Researcher: The target is the ribonuclease P protein component from Phoenicibacter congonensis: MFKTIKKSDEISELFKVGKLVSFRHFSIFYVDSEESKIAFIAGKKLGNSVKRNYLKRKLRRVYIENQAWFAGKKAIIVAKYKLLAADDQDVDRDFKRVTRRSFEESGKKDSNPGN

The starting design is a 94-residue minibinder: MSERERLRLRREIRRMARGFRYLVRLFVSEEEAEEFDRLLDRVLNGDEDQFEEDMEALRREVERLLDEDDEILHAFRAFLEIIPEAREEERALQ

Structure prediction before any mutation:
């Protein structure tokens, strides 16, 4: 189970210093945080309740499968129309492609190579 | 409430309004985003005579755009609850 973004001070922080990353199938808006929290949006323009529930299930899978990237973030994931027909393998490939830059920038380890 | 606290509340509301305008544009059409902008502007800056009606219209619009299962809806509702406090503080100064 995961913790959700609900409080106004959490949203205020997101609006103050948040970053946006655009993927083919969704957008992620986030801020670095000691506590990991998530929210999912499947806007009503994307379809009826059955389609929107399906989209949210696909977004939850992305969150669960990519915990290493989401750790230490409060994030909002917003579905795009393309997610309706997306193959999970295509979603995962695009996720890795897009986060490669972000992952490299934020995931730098302390260098151990030299004494 | 001190002047510093009132200024902080006004800045918070402006930040939240700007942020929600941005978020709405991620999942609605530009036309729908412009309607949201107009409603929000009336609530924040409009006549007190229309405030209750404009607030109700804004609340209905937020619920129309988002599912009950969209967790961000809770944050929108929380934001909508602090707006009356800011309007009451401004009215008390007049």
């Amino acid at each position: 189970m995961f913790k959700t973004i609900k409080k106004s001070d959490e949203i205020s922080e997101l609006f103050k210093v948040g970053k946006l990353v655009s993927f083919r199938h969704f957008s992620i808006f986030y801020v670095d945080s000691e506590e990991s929290k998530i929210a999912f949006i499947a806007g009503k323009k994307l379809g009826n309740s059955v389609k929107r529930n399906y989209l949210k299930r696909k977004l939850r899978r992305v969150y669960i499968e990519n915990q290493a990237w989401f750790a230490g973030k409060k994030a909002i994931i917003v579905a795009k129309y393309k997610l309706l027909a997306a193959d999970d393998q295509d979603v995962d490939r695009d996720f890795k492609r897009v986060t490669r830059r972000s992952f490299e920038e934020s995931g730098k380890k302390d260098s151990n190579p030299g004494n | 409430m001190s002047e510093r606290e009132r200024l902080r509340l006004r800045r918070e509301i402006r930040r939240m309004a700007r942020g929600f305008r941005y978020l709405v544009r991620l999942f609605v059409s530009e036309e729908e985003a412009e309607e949201f902008d107009r409603l929000l502007d009336r609530v924040l800056n409009g006549d007190e005579d229309q405030f209750e009606e404009d607030m109700e219209a804004l609340r209905r619009e937020v619920e129309r755009l988002l599912d009950e299962d969209d967790e961000i809806l809770h944050a929108f509702r929380a934001f909508l609850e602090i707006i009356p406090e800011a309007r009451e503080e401004e009215r008390a100064l007049q």

Where does it sit?

Modeller: Against a target helix carrying Ile11, Ser12, Phe15 and Lys16, and strands carrying Phe29, Ile41 and Val78. The target's basic Lys44, Lys45 and Arg52 also line the site. All structures here are computed, and outcomes reflect predicted interface quality, not measured affinity. Each mutant is compared with its parent, the best design so far.

Researcher: How does M16N+F20W+D70H+E71L fare?

Modeller: In binder helix 1, Met16 and Phe20 cover target Ile11 and Phe15. In helix 4, Asp70 pairs with target Lys56 and Glu71 touches target Thr4. The mutant ranks far worse, with no reliable placement on the target. Lost nonpolar packing or the lost salt bridge could contribute, but no single change can be blamed.

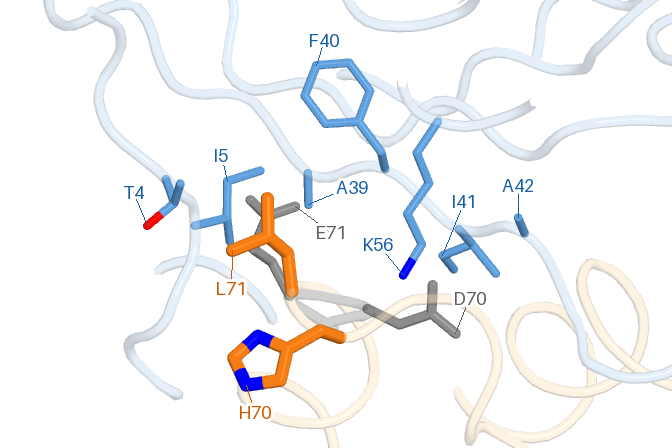
E71L and D70H overlaid on the parent's pose near target Thr4, Ile41 and Lys56, with old side chains gray, new ones orange and target residues blue. Dashes in these pictures mark polar contacts in a single prediction; some don't hold up in repeat predictions, and the text doesn't count them.

Researcher: What about R15L+Y22R+D67E+D69F?

Modeller: In helix 1, Arg15 hydrogen-bonds to target Ser12 and Tyr22 grazes target Leu20. In a binder loop, Asp67 pairs with target Arg52 and Lys56, and Asp69 brushes that lysine. Predicted affinity falls sharply. The model finds no dependable pose, so contacts cannot explain why.

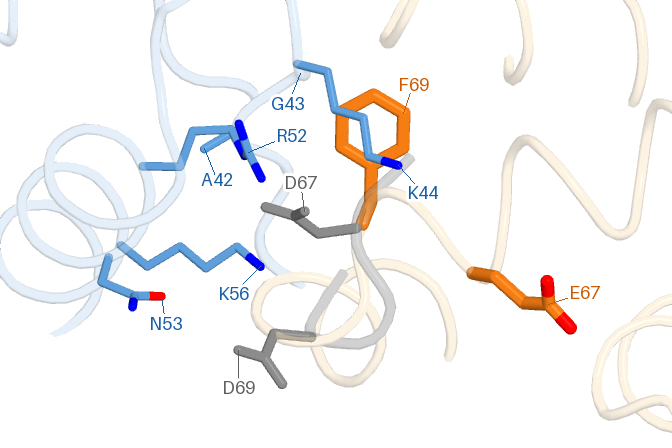
D67E and D69F overlaid on the parent's pose near target Lys44, Arg52 and Lys56.

Researcher: And L23P alone?

Modeller: Leu23, in helix 1, rests against target Phe15. The mutant is far less likely to bind, by the model, and its position is uncertain. Proline lacks the backbone NH needed for helical hydrogen bonding, so it probably distorts this helix.

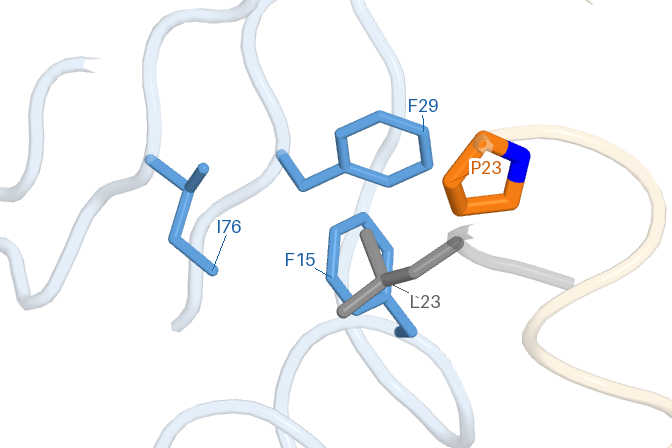
L23P beside target Phe15, Phe29 and Ile76.

Researcher: What does E12R+D69F do?

Modeller: Glu12, in helix 1, hydrogen-bonds to target Ser12, while Asp69 only just reaches target Lys56. This pair ranks far worse, yielding no trustworthy complex. Removing two acids and adding an arginine may suit this basic surface poorly, though neither change is isolated.

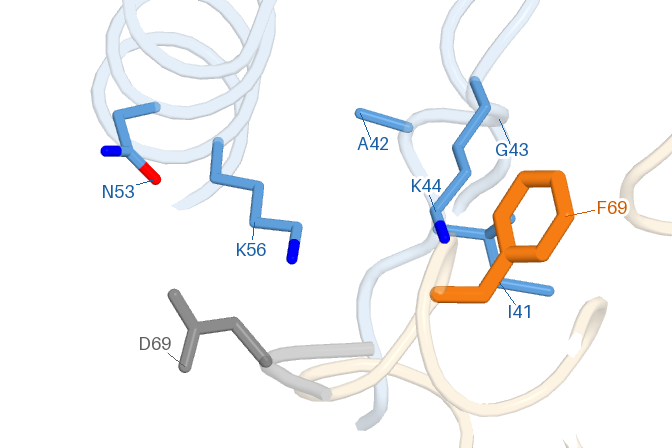
D69F overlaid on the parent's pose near target Ile41, Asn53 and Lys56.

Researcher: How about L26E+F27L?

Modeller: Both helix 1 residues lie against target Val78, and Phe27 also meets target Ile41. Predicted affinity rises, making this the parent. Glu26 hydrogen-bonds to target Ser27, while Leu27 skims target Gly43, Lys45 and Val78. Binder Leu23 gains target Phe29, although Glu12 loses its hydrogen bond. The new polar contact or a resettling around the smaller leucine could explain the gain.

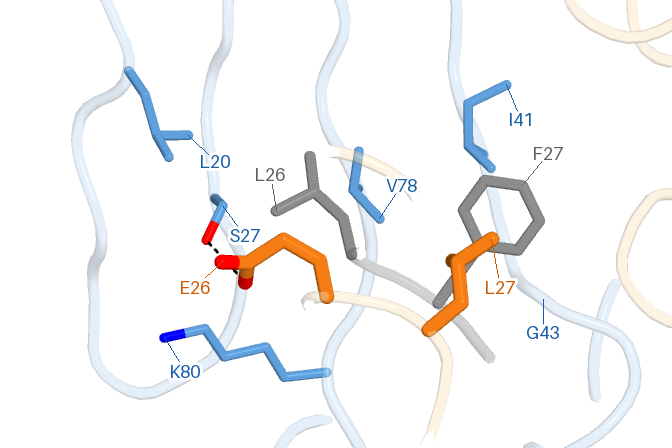
L26E and F27L among target Ser27, Ile41, Gly43 and Val78.

Researcher: What happens with L23I+R64D+L66D+D70M?

Modeller: Leu23 now contacts target Phe29 and Val78. In helix 3, Arg64 grazes target Lys44 and Leu66 makes a backbone hydrogen bond to it. Asp70 touches target Ile41 and pairs with target Lys56. The mutant ranks worse. Ile23 meets target Phe15 and Phe29, both new aspartates scarcely reach Lys44, and Met70 has no lasting partner. Losing the Lys56 salt bridge and backbone bonds to Lys44 plausibly outweighs gains elsewhere.

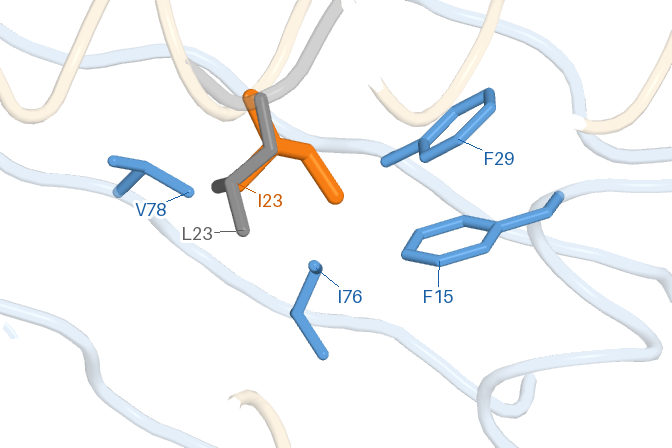
L23I beside target Phe15, Phe29 and Val78.

Researcher: And G19P+F20W+E26L+Q50R?

Modeller: In helix 1, Gly19 hardly reaches target Phe15, Phe20 rests on it, and Glu26 bonds to target Ser27. Gln50, in helix 3, has no regular contact. Binding becomes less likely, by the model. Pro19 meets target Phe29, Trp20 keeps Phe15, Leu26 touches target Val78 and Lys80, and Arg50 stays free. Proline may strain the helix, and binder Glu32 loses its salt bridge, but the causes cannot be separated.

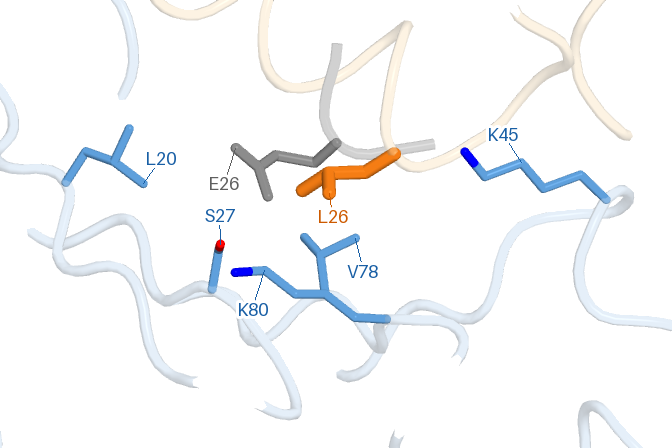
E26L near target Ser27, Val78 and Lys80.

Researcher: What about I72L?

Modeller: Ile72, in helix 4, nestles among target Ile11, Phe15 and Ile41. Predicted affinity falls. Leucine keeps the latter two but loses Ile11, suggesting that isoleucine's branching fits better in this parent.

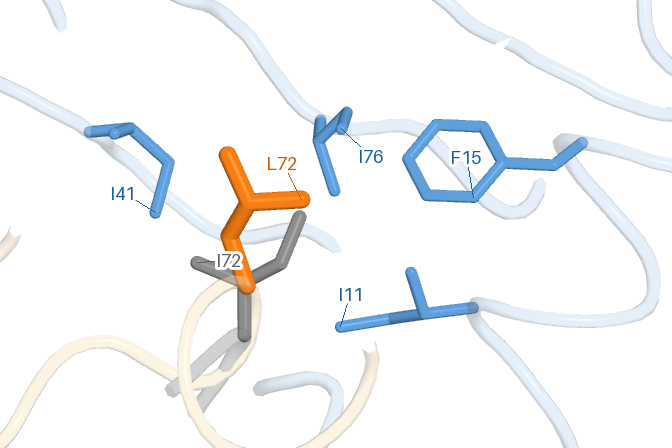
I72L among target Ile11, Phe15 and Ile41.

Researcher: How does E32Q compare?

Modeller: Glu32, in helix 2, forms a salt bridge with target Lys45. The mutant ranks worse. Glutamine makes only glancing contact with that lysine; since it is similar in size but neutral, the lost charge is the likely cause.

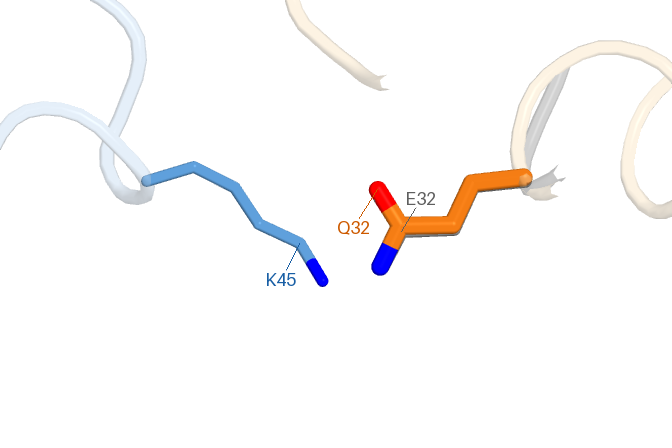
E32Q beside target Lys45.

Researcher: And E71D?

Modeller: Glu71 lies against Lys6 in a target loop. By the model, this mutant is less likely to bind. Aspartate keeps that contact, but binder Phe20 loses target Phe15, and Leu65 loses target Lys44 and Lys45. Other contacts form, so the shorter side chain may shift the fit, with no clear local explanation.

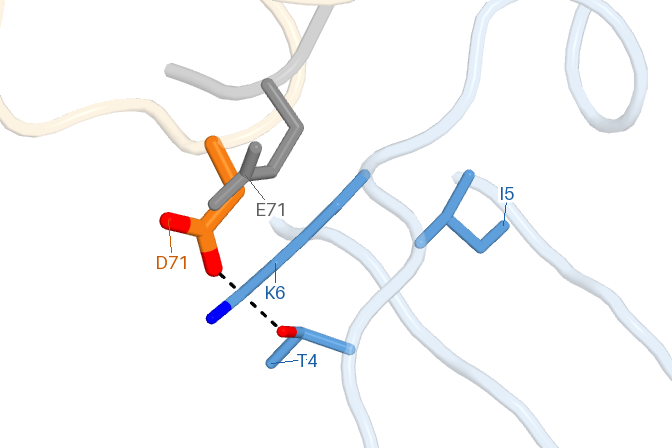
E71D near target Thr4, Ile5 and Lys6.

Researcher: What does E71L do by itself?

Modeller: It replaces the same glutamate against target Lys6. The mutant ranks better and becomes the parent. Leu71 spreads across target Ile5, Lys6 and Lys7, probably because a nonpolar side chain suits isoleucine and the lysines' hydrocarbon stems. Binder Arg25 gains a backbone hydrogen bond to target Lys45, while Glu26 loses its hydrogen bond and Glu32 its salt bridge. The earlier combination containing E71L thus hid a useful change.

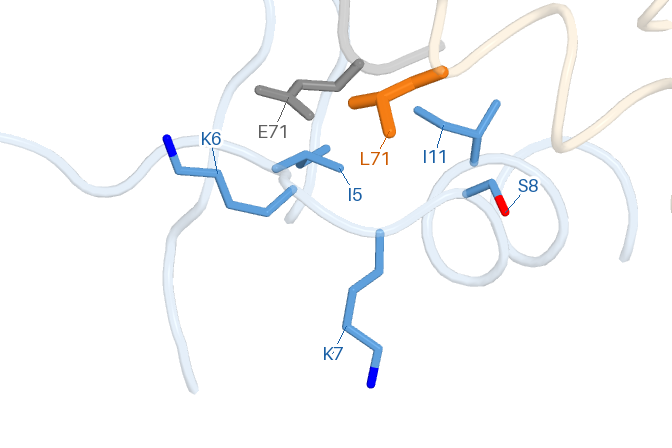
E71L alongside target Ile5, Lys6, Lys7 and Ile11.

Researcher: How about S29Y?

Modeller: Ser29, in a binder loop, brushes target Lys45. Predicted affinity is essentially unchanged, and the parent stays. Tyrosine leans on that lysine, but binder Arg64 loses its backbone bond to target Lys44, perhaps cancelling the benefit.

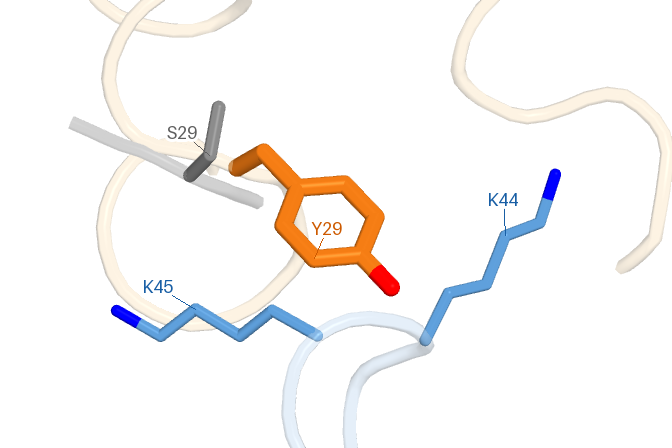
S29Y beside target Lys44 and Lys45.

Researcher: What happens with L27W?

Modeller: In this parent, Leu27 sits against target Gly43, and its backbone hydrogen-bonds to the backbones of target Lys44 and Lys45. The mutant ranks worse. Tryptophan touches target Ile41 and Gly43, but those backbone bonds disappear. Its bulk may hold the two chains apart.

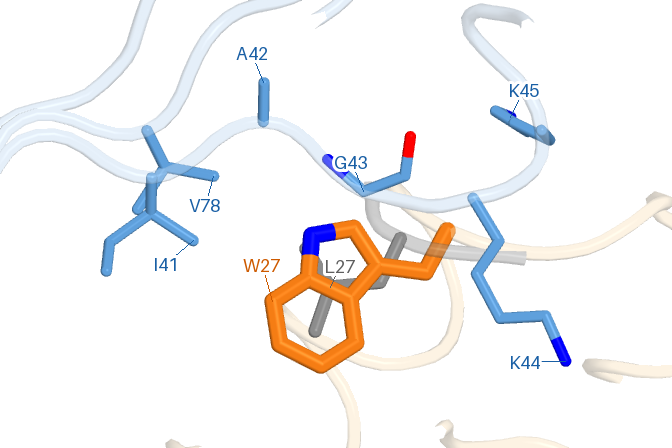
L27W near target Ile41, Gly43, Lys44 and Lys45.

Researcher: And R64A?

Modeller: Arg64 makes a backbone hydrogen bond to target Lys44. Predicted affinity falls. Alanine scarcely contacts that lysine; binder Arg25 also loses its bond to target Lys45, and Leu27 leaves target Gly43. Alanine has the same backbone groups, so the effect is probably an indirect shift in how the binder sits.

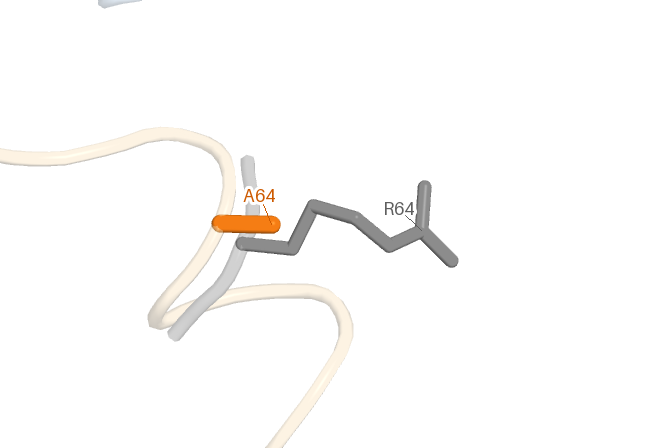
R64A with the parent overlaid on the mutant's pose, and no target residue near enough to draw.

Researcher: What about G19A?

Modeller: Gly19 just skims target Phe15 and Phe29. The mutant is more likely to bind, by the model, and is carried forward. Alanine contacts both rings, though binder Glu12 loses a salt bridge to target Lys16 and Glu26 leaves target Lys80. The methyl group probably fills a small gap, and alanine favors a helix more than glycine or proline does.

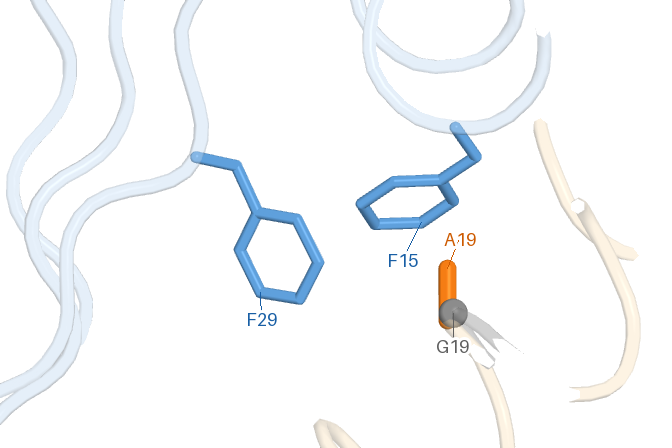
G19A beside target Phe15 and Phe29.

Researcher: How does L27E fare?

Modeller: Leu27 still rests on target Gly43, with backbone bonds to target Lys44 and Lys45. Predicted affinity falls steeply. Glutamate keeps Gly43 but loses those bonds and forms no salt bridge with either lysine. Partly burying an unpaired charge is a plausible cost.

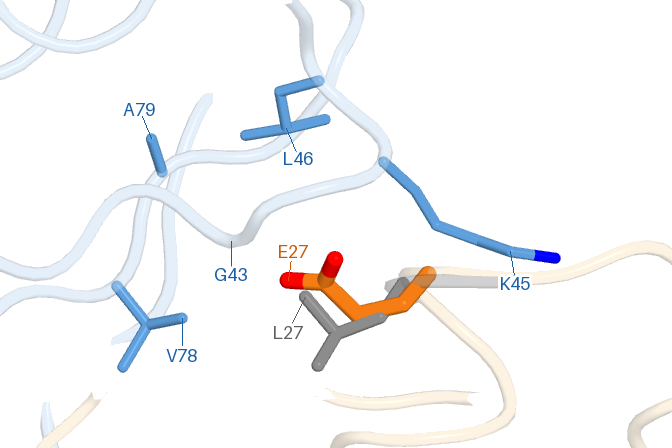
L27E near target Gly43, Lys45 and Val78, with the parent overlaid on the mutant's pose.

Researcher: And E12D+F20W+M55K+I72L?

Modeller: Glu12 grazes target Lys16, Phe20 rests on target Phe15, and Ile72 now touches target Ile11. Met55, in helix 3, has no persistent contact. The mutant ranks better and becomes the parent. Asp12 settles against Lys16, Trp20 keeps Phe15, Lys55 stays free, and Leu72 switches to target Ile41. Binder Leu71 gains target Ser8 and Ile11, and Ala75 gains that serine too, while Ala19 loses target Phe29. Closer packing of helix 4 may help, but no change can take sole credit. I72L ranks worse alone in an earlier parent, so its cost is either outweighed or dependent on context.

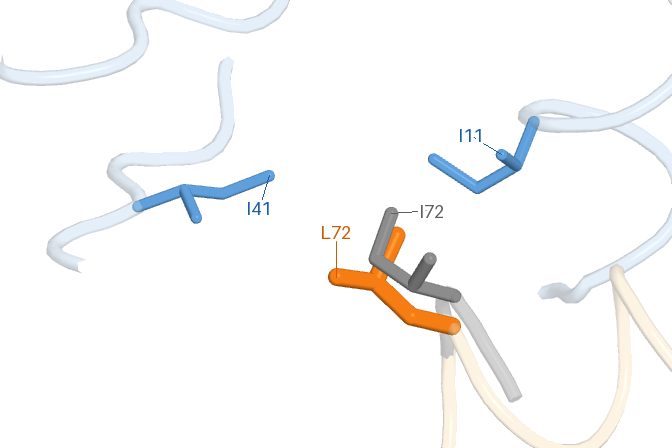
I72L beside target Ile11 and Ile41.

Researcher: Which design is best overall?

Modeller: That one, carrying E12D+G19A+F20W+L26E+F27L+M55K+E71L+I72L. It ranks far better than the start, with a confidently predicted interface. Its sequence is: MSERERLRLRRDIRRMARAWRYLVRELVSEEEAEEFDRLLDRVLNGDEDQFEEDKEALRREVERLLDEDDLLLHAFRAFLEIIPEAREEERALQ

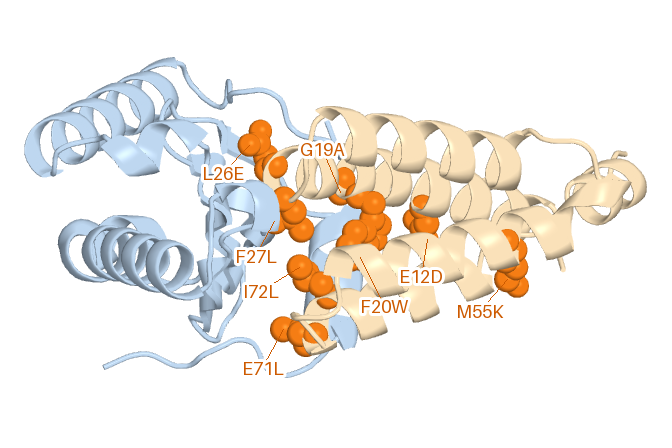
The final complex, with the target pale blue, the binder pale orange and side chains that differ from the start as orange spheres.

Researcher: What does this target want from a binder?

Modeller: The predictions favor nonpolar cover over target Phe15, supplied by binder Met16, Ala19, Trp20 and Leu23, with alanine preferred to glycine at 19. Nearby, binder Tyr22 lies on target Leu20 and Phe29 and hydrogen-bonds to target Ser27. In helix 4, they favor leucine over an acid at 71, against target Ile5 through Ser8 and Ile11, with Leu72 and Ala75 extending the packing.

At binder position 27, the model prefers a medium nonpolar side chain that permits backbone bonding to target Lys44 and Lys45. Acids appear useful where they find partners, as binder Asp67 does with target Lys44 and Glu68 with target Arg52. Keeping binder Glu32 and Arg64 is also favored in the parents where each is changed alone.

The predictions argue against proline in helix 1, most clearly at 23, and against tryptophan or glutamate at 27. Support for the choices at 12, 20, 26, 55 and 72 is less certain, because they rank better only in combination.